Interviewer: How does a nanobody grip a site made largely of loops, where charged side chains and exposed backbone lie among hydrophobic patches? The target is the archaeal 50S ribosomal protein L30.

Target sequence: MYAVIRIRGTVSVKPDTRKTLEYLNLRRANNLSIWPETNQFKKAIKKIEPMVTFGKIDEETLTKLIEKRGKMIEGKLDTKKIVAELKNGKSANEVGLVNCFTLSPPKKGFERKGVKKPYNLGGAYGDRKEKINELIMRMI

Starting nanobody: QVQLVESGGALVQPGGSLRLSCAASGFTFDILLVRWYRQAPGKEREWVAGMDVNTGKTSYEDSVKGRFTISRDDARNTVYLQMNSLKPEDTAVYYCNVDSDRDYWGQGTQVTVSS

Modelled complex:
Amino acid sequence: MYAVIRIRGTVSVKPDTRKTLEYLNLRRANNLSIWPETNQFKKAIKKIEPMVTFGKIDEETLTKLIEKRGKMIEGKLDTKKIVAELKNGKSANEVGLVNCFTLSPPKKGFERKGVKKPYNLGGAYGDRKEKINELIMRMI
Amino acid sequence: QVQLVESGGALVQPGGSLRLSCAASGFTFDILLVRWYRQAPGKEREWVAGMDVNTGKTSYEDSVKGRFTISRDDARNTVYLQMNSLKPEDTAVYYCNVDSDRDYWGQGTQVTVSS
């Protein structure tokens, strides 16, 4: 399961890029959404890579994310039940979890070279692999 | 500054229909969720219906599935609950709930289904 965070908010983007961000529920900076690793997701992420950072979310981080920021369409949140269902392959939509988490800006900011440089060059955007978990914990 | 004003509650006969409205104003943040709750006398408030504004996905409490429909008019910034085939068990104060930067609640509107 991947977590995707939009880190750039105001740049004029091509319509196709805007549609892909909306498809992934990333309408504003610091929005996070979670997705299974499918071919469709992989194609979508390539289109928006300069606008986002992403990586595989682990169970501990997912649990804390849902505890602190999770919202259900239907009443009360049961974090343990929801995490279990997501691990069993159900989508956020299938379990009634809102697949858009509004996060705070990260404590101590993003990487030194900023949001316009890729992660592997000391910036913030793109695939940060398991380091997505540390970033999420600074934003919840 | 944020206001939610429910309207449309009335006395109706069993089997009747009613449409509740919730006018929303004063929001400066995106609305994420719209919901309806109800509270019958002597009972806890219970969730009835909800909509994820971004995807349009709706969900309903089992006892109202097929009878109630939640909807939203973005142009009028208004949330609706269409209630059909009303039963005496539907008698309650109905509350609009909007989730944005935090939860907001209306004051409620009374629906009474006479038996």
């Amino acid at each position: 399961m991947y977590a995707v965070i939009r880190i750039r908010g105001t740049v004029s983007v091509k319509p196709d890029t805007r549609k892909t961000l909306e498809y992934l529920n990333l309408r504003r900076a610091n929005n996070l959404s979670i997705w299974p690793e499918t071919n469709q997701f992989k194609k979508a992420i390539k289109k928006i890579e300069p606008m986002v950072t992403f990586g595989k979310i682990d169970e501990e981080t997912l649990t804390k994310l849902i505890e602190k920021r999770g919202k259900m369409i239907e009443g009360k949140l049961d974090t343990k039940k929801i995490v279990a269902e997501l691990k069993n392959g159900k989508s956020a939509n299938e379990v009634g979890l809102v697949n858009c988490f509004t996060l705070s800006p990260p404590k101590k900011g993003f990487e030194r070279k900023g949001v316009k440089k890729p992660y592997n060059l000391g910036g913030a955007y793109g695939d940060r692999k398991e380091k997505i978990n540390e970033l999420i914990m600074r934003m919840i | 500054q944020v206001q939610l004003v429910e309207s449309g509650g009335a006395l109706v006969q069993p089997g009747g229909s009613l449409r509740l409205s919730c006018a929303a104003s004063g929001f400066t943040f995106d609305i994420l969720l719209v919901r309806w709750y109800r509270q019958a006398p002597g009972k806890e408030r219970e969730w009835v219906a909800g909509m994820d504004v971004n995807t349009g996905k709706t969900s309903y409490e089992d006892s109202v599935k097929g009878r109630f429909t939640i909807s939203r008019d973005d142009a009028r910034n208004t949330v609706y609950l269409q209630m059909n085939s009303l039963k005496p068990e539907d008698t309650a104060v109905y509350y609009c709930n909007v989730d944005s930067d935090r939860d907001y609640w209306g004051q409620g509107t009374q629906v009474t289904v006479s038996s």

Designer: It has to cover the hydrophobic groups while finding partners for the polar ones it buries. At the start, binder Leu33 lies against target Ile73 and Val98, binder Arg35 and Trp47 hydrogen-bond to the target's backbone, and binder Asp30 and Asp99 form salt bridges with target Arg28 and Lys71, respectively. Numbering is sequential along each chain. All structures and outcomes here come from computation, not experiment.

Interviewer: Each trial is compared with the baseline, the best design so far. What happens with methionine in place of Leu32 in CDR1, plus glutamate in place of Gly50 in CDR2?

Designer: The pair ranks far lower, with no reliable pose. Leu32 only grazes target Lys71 and Thr102, and Gly50 only grazes target Ile73. Glutamate may be hard to fit beside that hydrophobic residue, but this trial cannot separate the mutations.

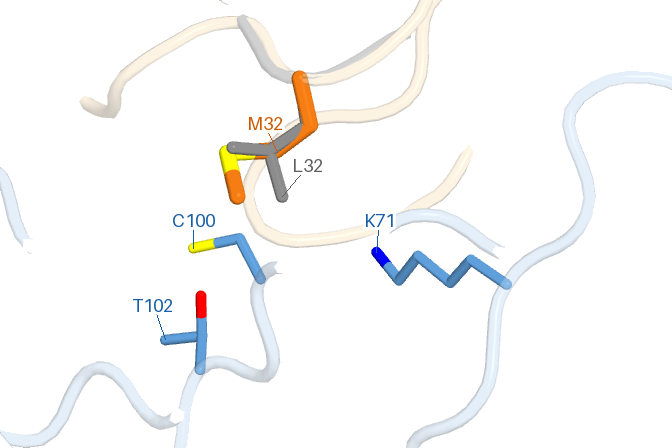
Methionine in place of Leu32, overlaid on the baseline pose near target Lys71, Cys100 and Thr102, with the old side chain gray, the new one orange and target residues blue. Each close-up shows one of several predicted models, with close polar atoms joined by dashes; the description keeps to bonds found in a majority of the models.

Interviewer: And threonine in place of Asp52, in CDR2?

Designer: It is predicted to be very harmful. Asp52 rests against target Ile73, whereas the threonine variant has no dependable placement. Losing the charge or adding a branch near the backbone could matter, but the contacts leave the cause open.

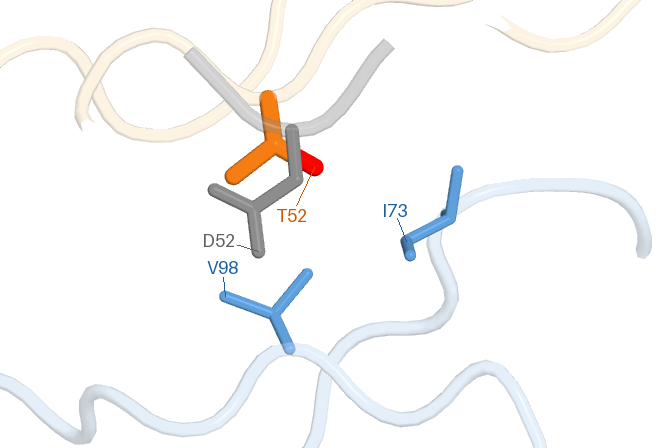
Threonine in place of Asp52, with target Ile73 and Val98.

Interviewer: What about lysine in place of Ser59, also in CDR2?

Designer: That ranks higher and becomes the baseline. Serine hardly reaches target Ile73. Lysine lies along target Ile73 and Glu74 and forms a salt bridge with the glutamate, while binder Arg35 gains contact with target Gly75. A long hydrocarbon stem with a positive tip seems to suit these hydrophobic and acidic neighbors.

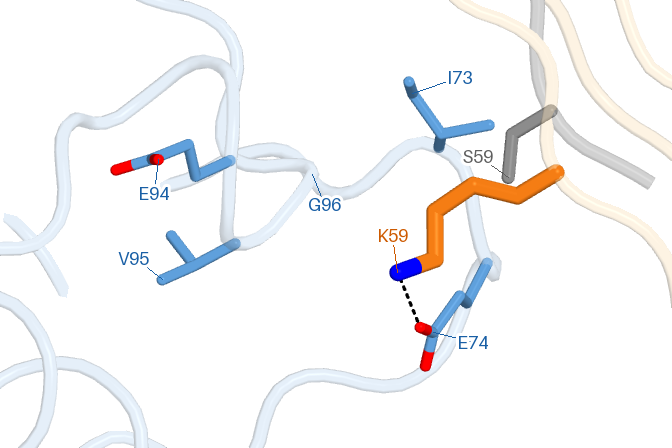
Lysine in place of Ser59, with target Ile73, Glu74 and Glu94.

Interviewer: How does lysine in place of Gly50 fare?

Designer: It is far inferior by the score. Glycine's faint contact with target Ile73 gives way to a complex that cannot be modelled with confidence. As this mutation stands alone, it suggests there is little room here for a long, charged side chain.

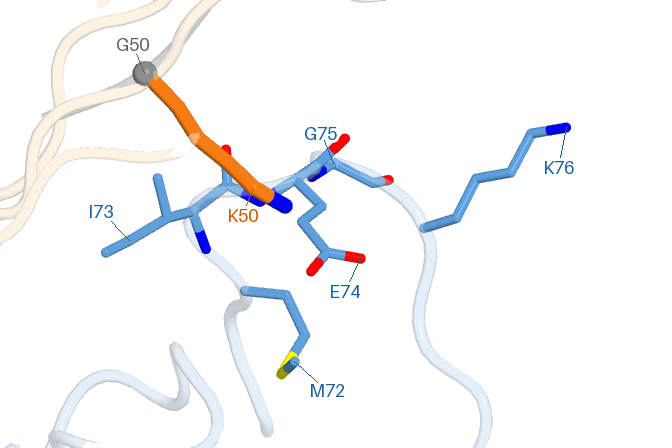
Lysine in place of Gly50, overlaid on the baseline pose near target Met72, Ile73 and Glu74.

Interviewer: What comes of leucine in place of Asn54, in CDR2?

Designer: It is predicted to be helpful and is carried forward. Asn54 hydrogen-bonds to target Arg27 in the starting design but only skims it in this baseline. Leucine settles against target Asn25, while binder Leu32 gains target Cys100 and binder Leu33 gains target Met72. Trading a marginal polar contact for closer packing plausibly explains the gain.

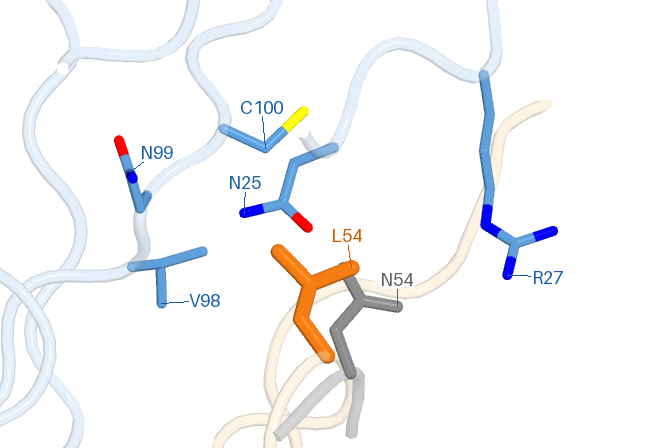
Leucine in place of Asn54, with target Asn25, Arg27 and Val98.

Interviewer: In CDR3, what about asparagine in place of Asp99 with glutamate in place of Asp103?

Designer: Together they are superior by the score, and both join the baseline. Asn99 still leans on target Lys71, without the salt bridge, and neither residue at 103 keeps steady contact with the target.

Elsewhere, binder Phe29 gains target Thr102, binder Asp52 gains target Val98, and binder Arg35 shifts a backbone hydrogen bond from target Ile73 to Glu74. Binder Lys57 loses its packing on target Asn93, and binder Ser100 loses its backbone hydrogen bond to target Lys71. The rearrangement may outweigh these losses, but neither mutation can be credited alone.

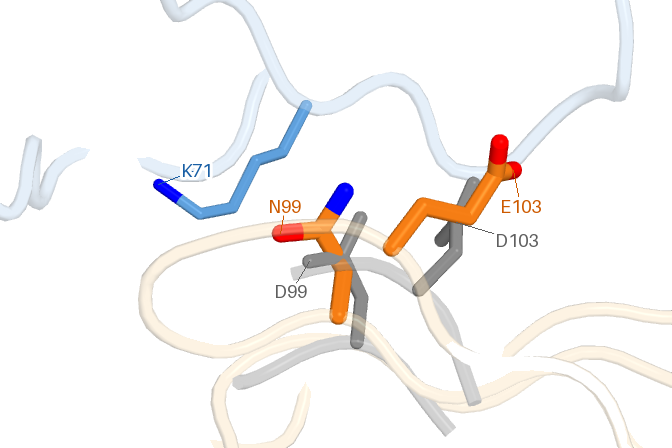
Asparagine in place of Asp99 and glutamate in place of Asp103, with target Lys71.

Interviewer: And histidine in place of Asp52?

Designer: It is predicted to weaken binding greatly. Aspartate now sits against target Ile73 and Val98, and histidine yields no trustworthy pose. Since the much smaller threonine also ranks far lower, bulk is unlikely to be the whole explanation.

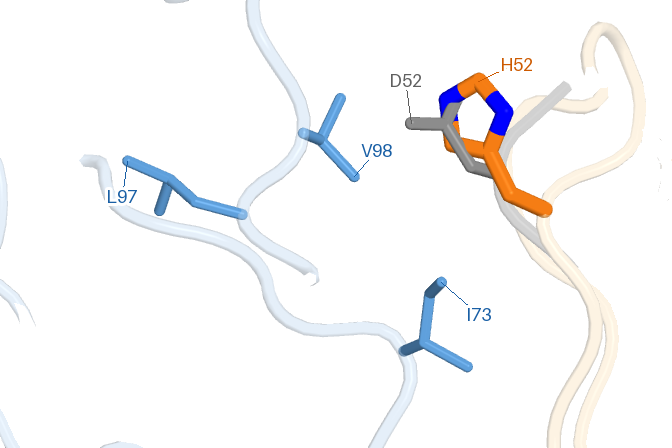
Histidine in place of Asp52, with target Ile73, Leu97 and Val98.

Interviewer: What does histidine in place of Arg35, in CDR1, do?

Designer: It ranks lower. Arginine hydrogen-bonds to the backbone of target Met72 and Glu74. Histidine bonds to that of target Met72 and Ile73, and binder Leu33 loses its contact with target Ile73. The shorter side chain may make its bonds at the expense of nearby packing.

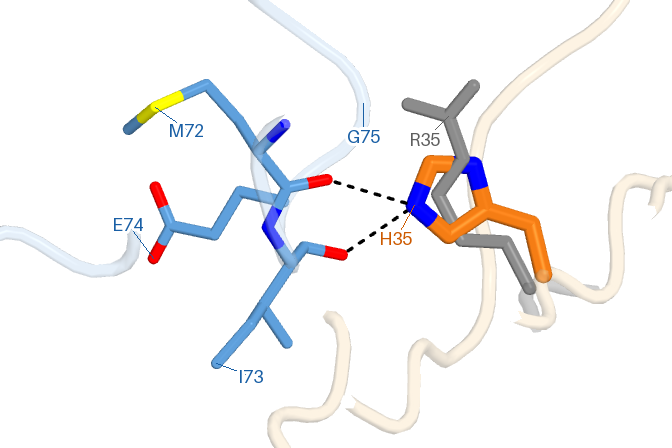
Histidine in place of Arg35, with target Met72, Ile73 and Glu74.

Interviewer: How about methionine in place of Asp52 with isoleucine in place of Leu54?

Designer: The combination is predicted to be harmful. Methionine keeps target Ile73 but exchanges Val98 for Asn93 and Gly96, while isoleucine, like leucine, meets target Asn25. Binder Thr28 gains a backbone hydrogen bond to target Arg28, and binder Leu32 and Thr55 pick up target Val98 and Asn93, respectively.

However, binder Phe29 loses target Thr102, binder Asp30 loses its packing on target Arg28, and binder Lys57 loses its hydrogen bond to target Asn93. The new contacts apparently do not repay the lost ones, whichever mutation is responsible.

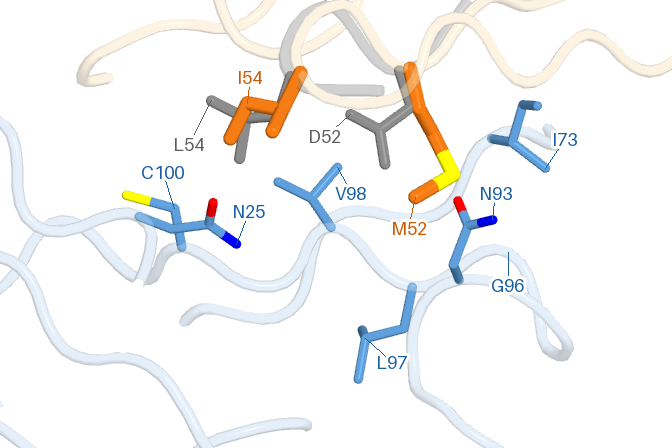
Methionine in place of Asp52 and isoleucine in place of Leu54, with target Asn25, Ile73, Asn93 and Val98.

Interviewer: And glutamine in place of Phe29, in CDR1, with serine in place of Gly50?

Designer: That variant ranks much lower. Glutamine keeps phenylalanine's contact with target Thr102, and serine goes beyond glycine by packing against target Ile73 and hydrogen-bonding to its backbone. Yet binder Leu33 loses target Lys71 and Met72, and binder Arg35 loses its bond to target Glu74. Even serine may nudge the target loop aside, though losing the aromatic ring could also matter.

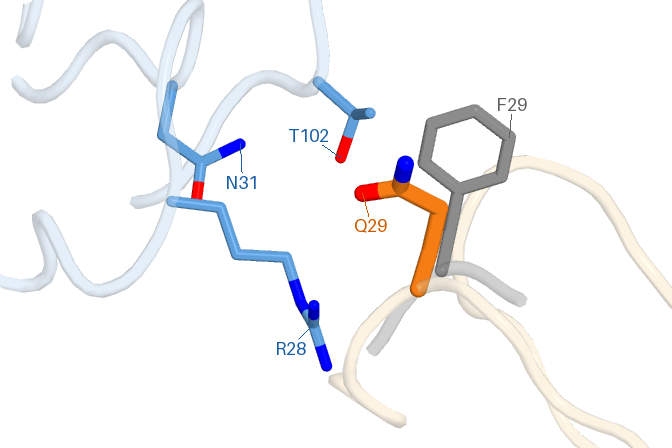
Glutamine in place of Phe29, with target Arg28, Asn31 and Thr102.

Interviewer: What is the outcome for tryptophan in place of Asn99?

Designer: It is inferior by the score. Both side chains contact target Lys71, but with tryptophan, binder Leu32 and Leu33 lose that lysine and binder Phe29 loses target Thr102. The large ring probably crowds out CDR1.

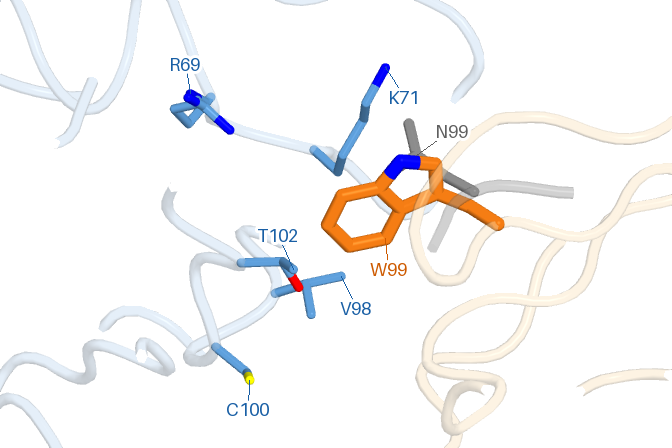
Tryptophan in place of Asn99, with target Lys71, Val98 and Thr102.

Interviewer: What about tyrosine in place of Lys57 in CDR2, with glutamate in place of Asp101 in CDR3?

Designer: They are predicted to weaken binding sharply. Tyrosine retains contact with target Ile73 but lacks lysine's hydrogen bond to the backbone of target Asn93. Glutamate rests on target Thr102, where aspartate only brushes target Arg69 and Thr102. The missing bond may contribute, but these contacts do not account for so large a drop.

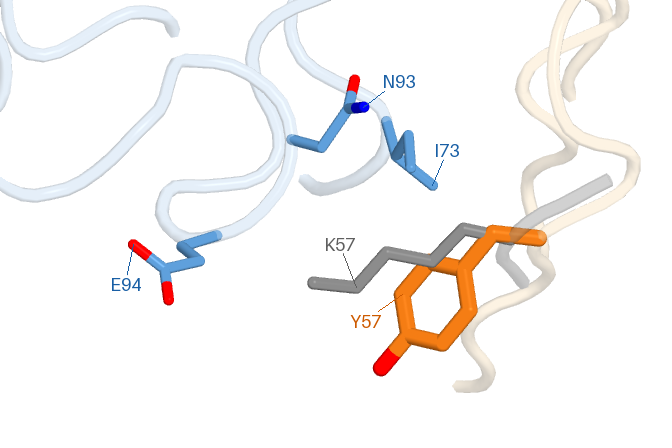
Tyrosine in place of Lys57, with target Ile73, Asn93 and Glu94.

Interviewer: And leucine in place of Asp30 with arginine in place of Leu32, both in CDR1?

Designer: The pair is predicted to be highly harmful, leaving the pose uncertain. Leucine cannot reproduce aspartate's salt bridge with target Arg28, and arginine brings positive charge to where Leu32 lies against target Lys71 and Cys100. Either could be costly along this basic stretch of the target.

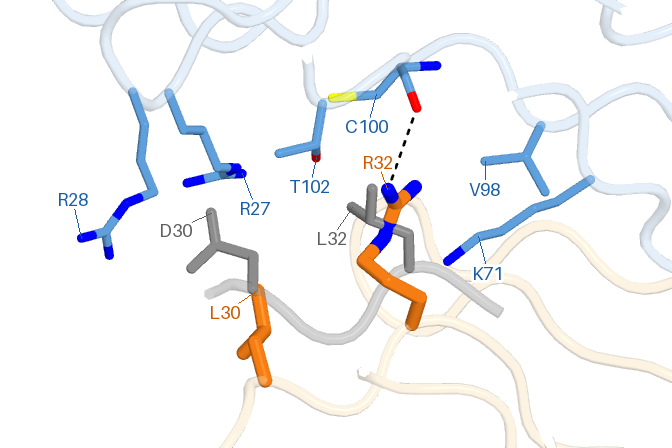
Arginine in place of Leu32 and leucine in place of Asp30, with target Arg28, Lys71 and Cys100.

Interviewer: What happens with serine in place of Leu33 and serine in place of Arg35?

Designer: This ranks far below the baseline, and no convincing pose emerges. Leu33 spans target Lys71, Met72, Ile73 and Val98, while Arg35 bonds to the backbone of target Met72 and Glu74. Serines are probably too short for those roles, though their separate costs are unknown.

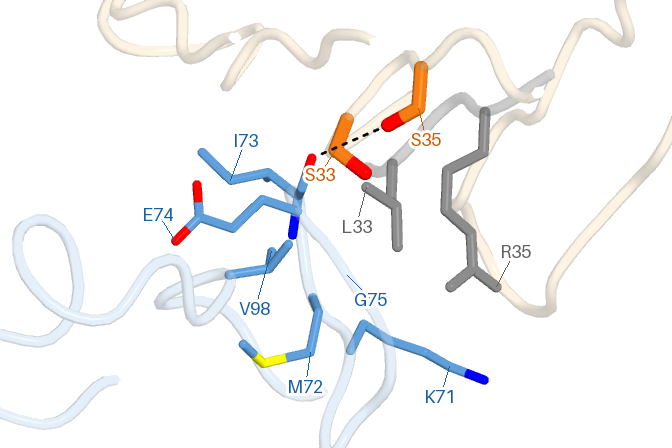
Serine in place of both Leu33 and Arg35, with target Lys71, Met72, Ile73, Glu74 and Val98.

Interviewer: And leucine in place of Gly50?

Designer: It is greatly inferior by the score. Glycine just skims target Ile73, and the leucine variant has no reliable pose. Variants with charged, polar and hydrophobic side chains here all rank far lower, which points to a lack of space.

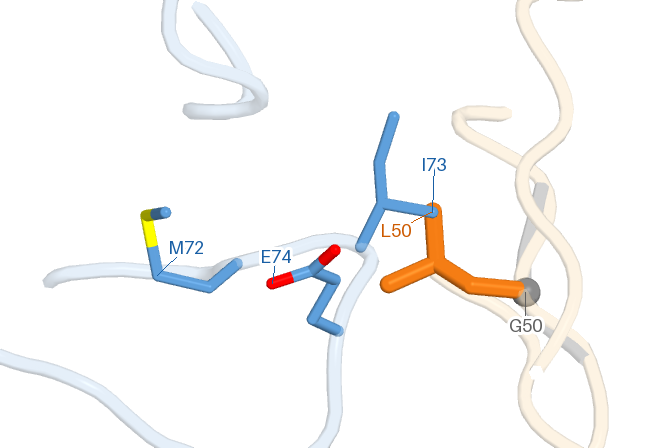
Leucine in place of Gly50, overlaid on the baseline pose near target Met72, Ile73 and Glu74.

Interviewer: Which design comes out best overall?

Designer: The one with lysine in place of Ser59, leucine in place of Asn54, asparagine in place of Asp99 and glutamate in place of Asp103. It ranks far higher than the start, and its interface is predicted with confidence.

Final nanobody: QVQLVESGGALVQPGGSLRLSCAASGFTFDILLVRWYRQAPGKEREWVAGMDVLTGKTKYEDSVKGRFTISRDDARNTVYLQMNSLKPEDTAVYYCNVNSDREYWGQGTQVTVSS

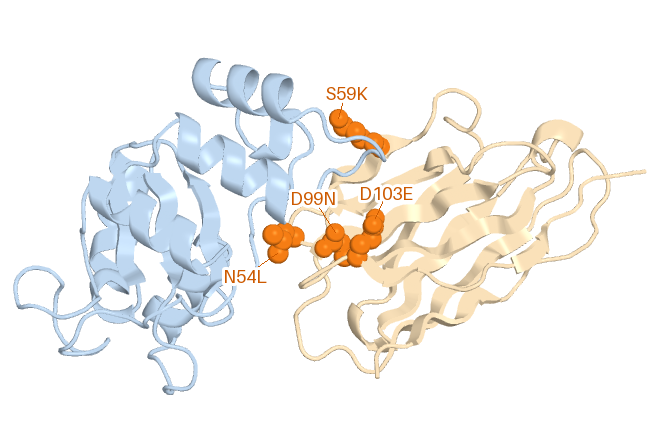
The final complex, with the target pale blue, the binder pale orange and side chains that differ from the start as orange spheres.

Interviewer: So what does this target want from a binder?

Designer: The predictions favor a close fit around the target loop from Lys71 to Gly75, especially Ile73. On the binder, hydrophobic Leu33 covers that loop and target Val98, while Arg35 and framework Trp47 hydrogen-bond to the loop's backbone. Lys57 and Lys59 supply long side chains against target Ile73. Lys57 also bonds to the backbone of target Asn93, and Lys59 lies on target Glu74, although its salt bridge is not seen in the final model.

Around this core, the favored design has acidic Asp30 at target Arg28, nonpolar side chains at binder positions 29, 32 and 54, and compact Asn99 beside target Lys71. The predictions favor keeping binder Gly50 and Asp52, and they disfavor shortening Arg35, putting a bulky ring at binder position 99, or gaining a local contact at the cost of the packing and backbone hydrogen bonds around it.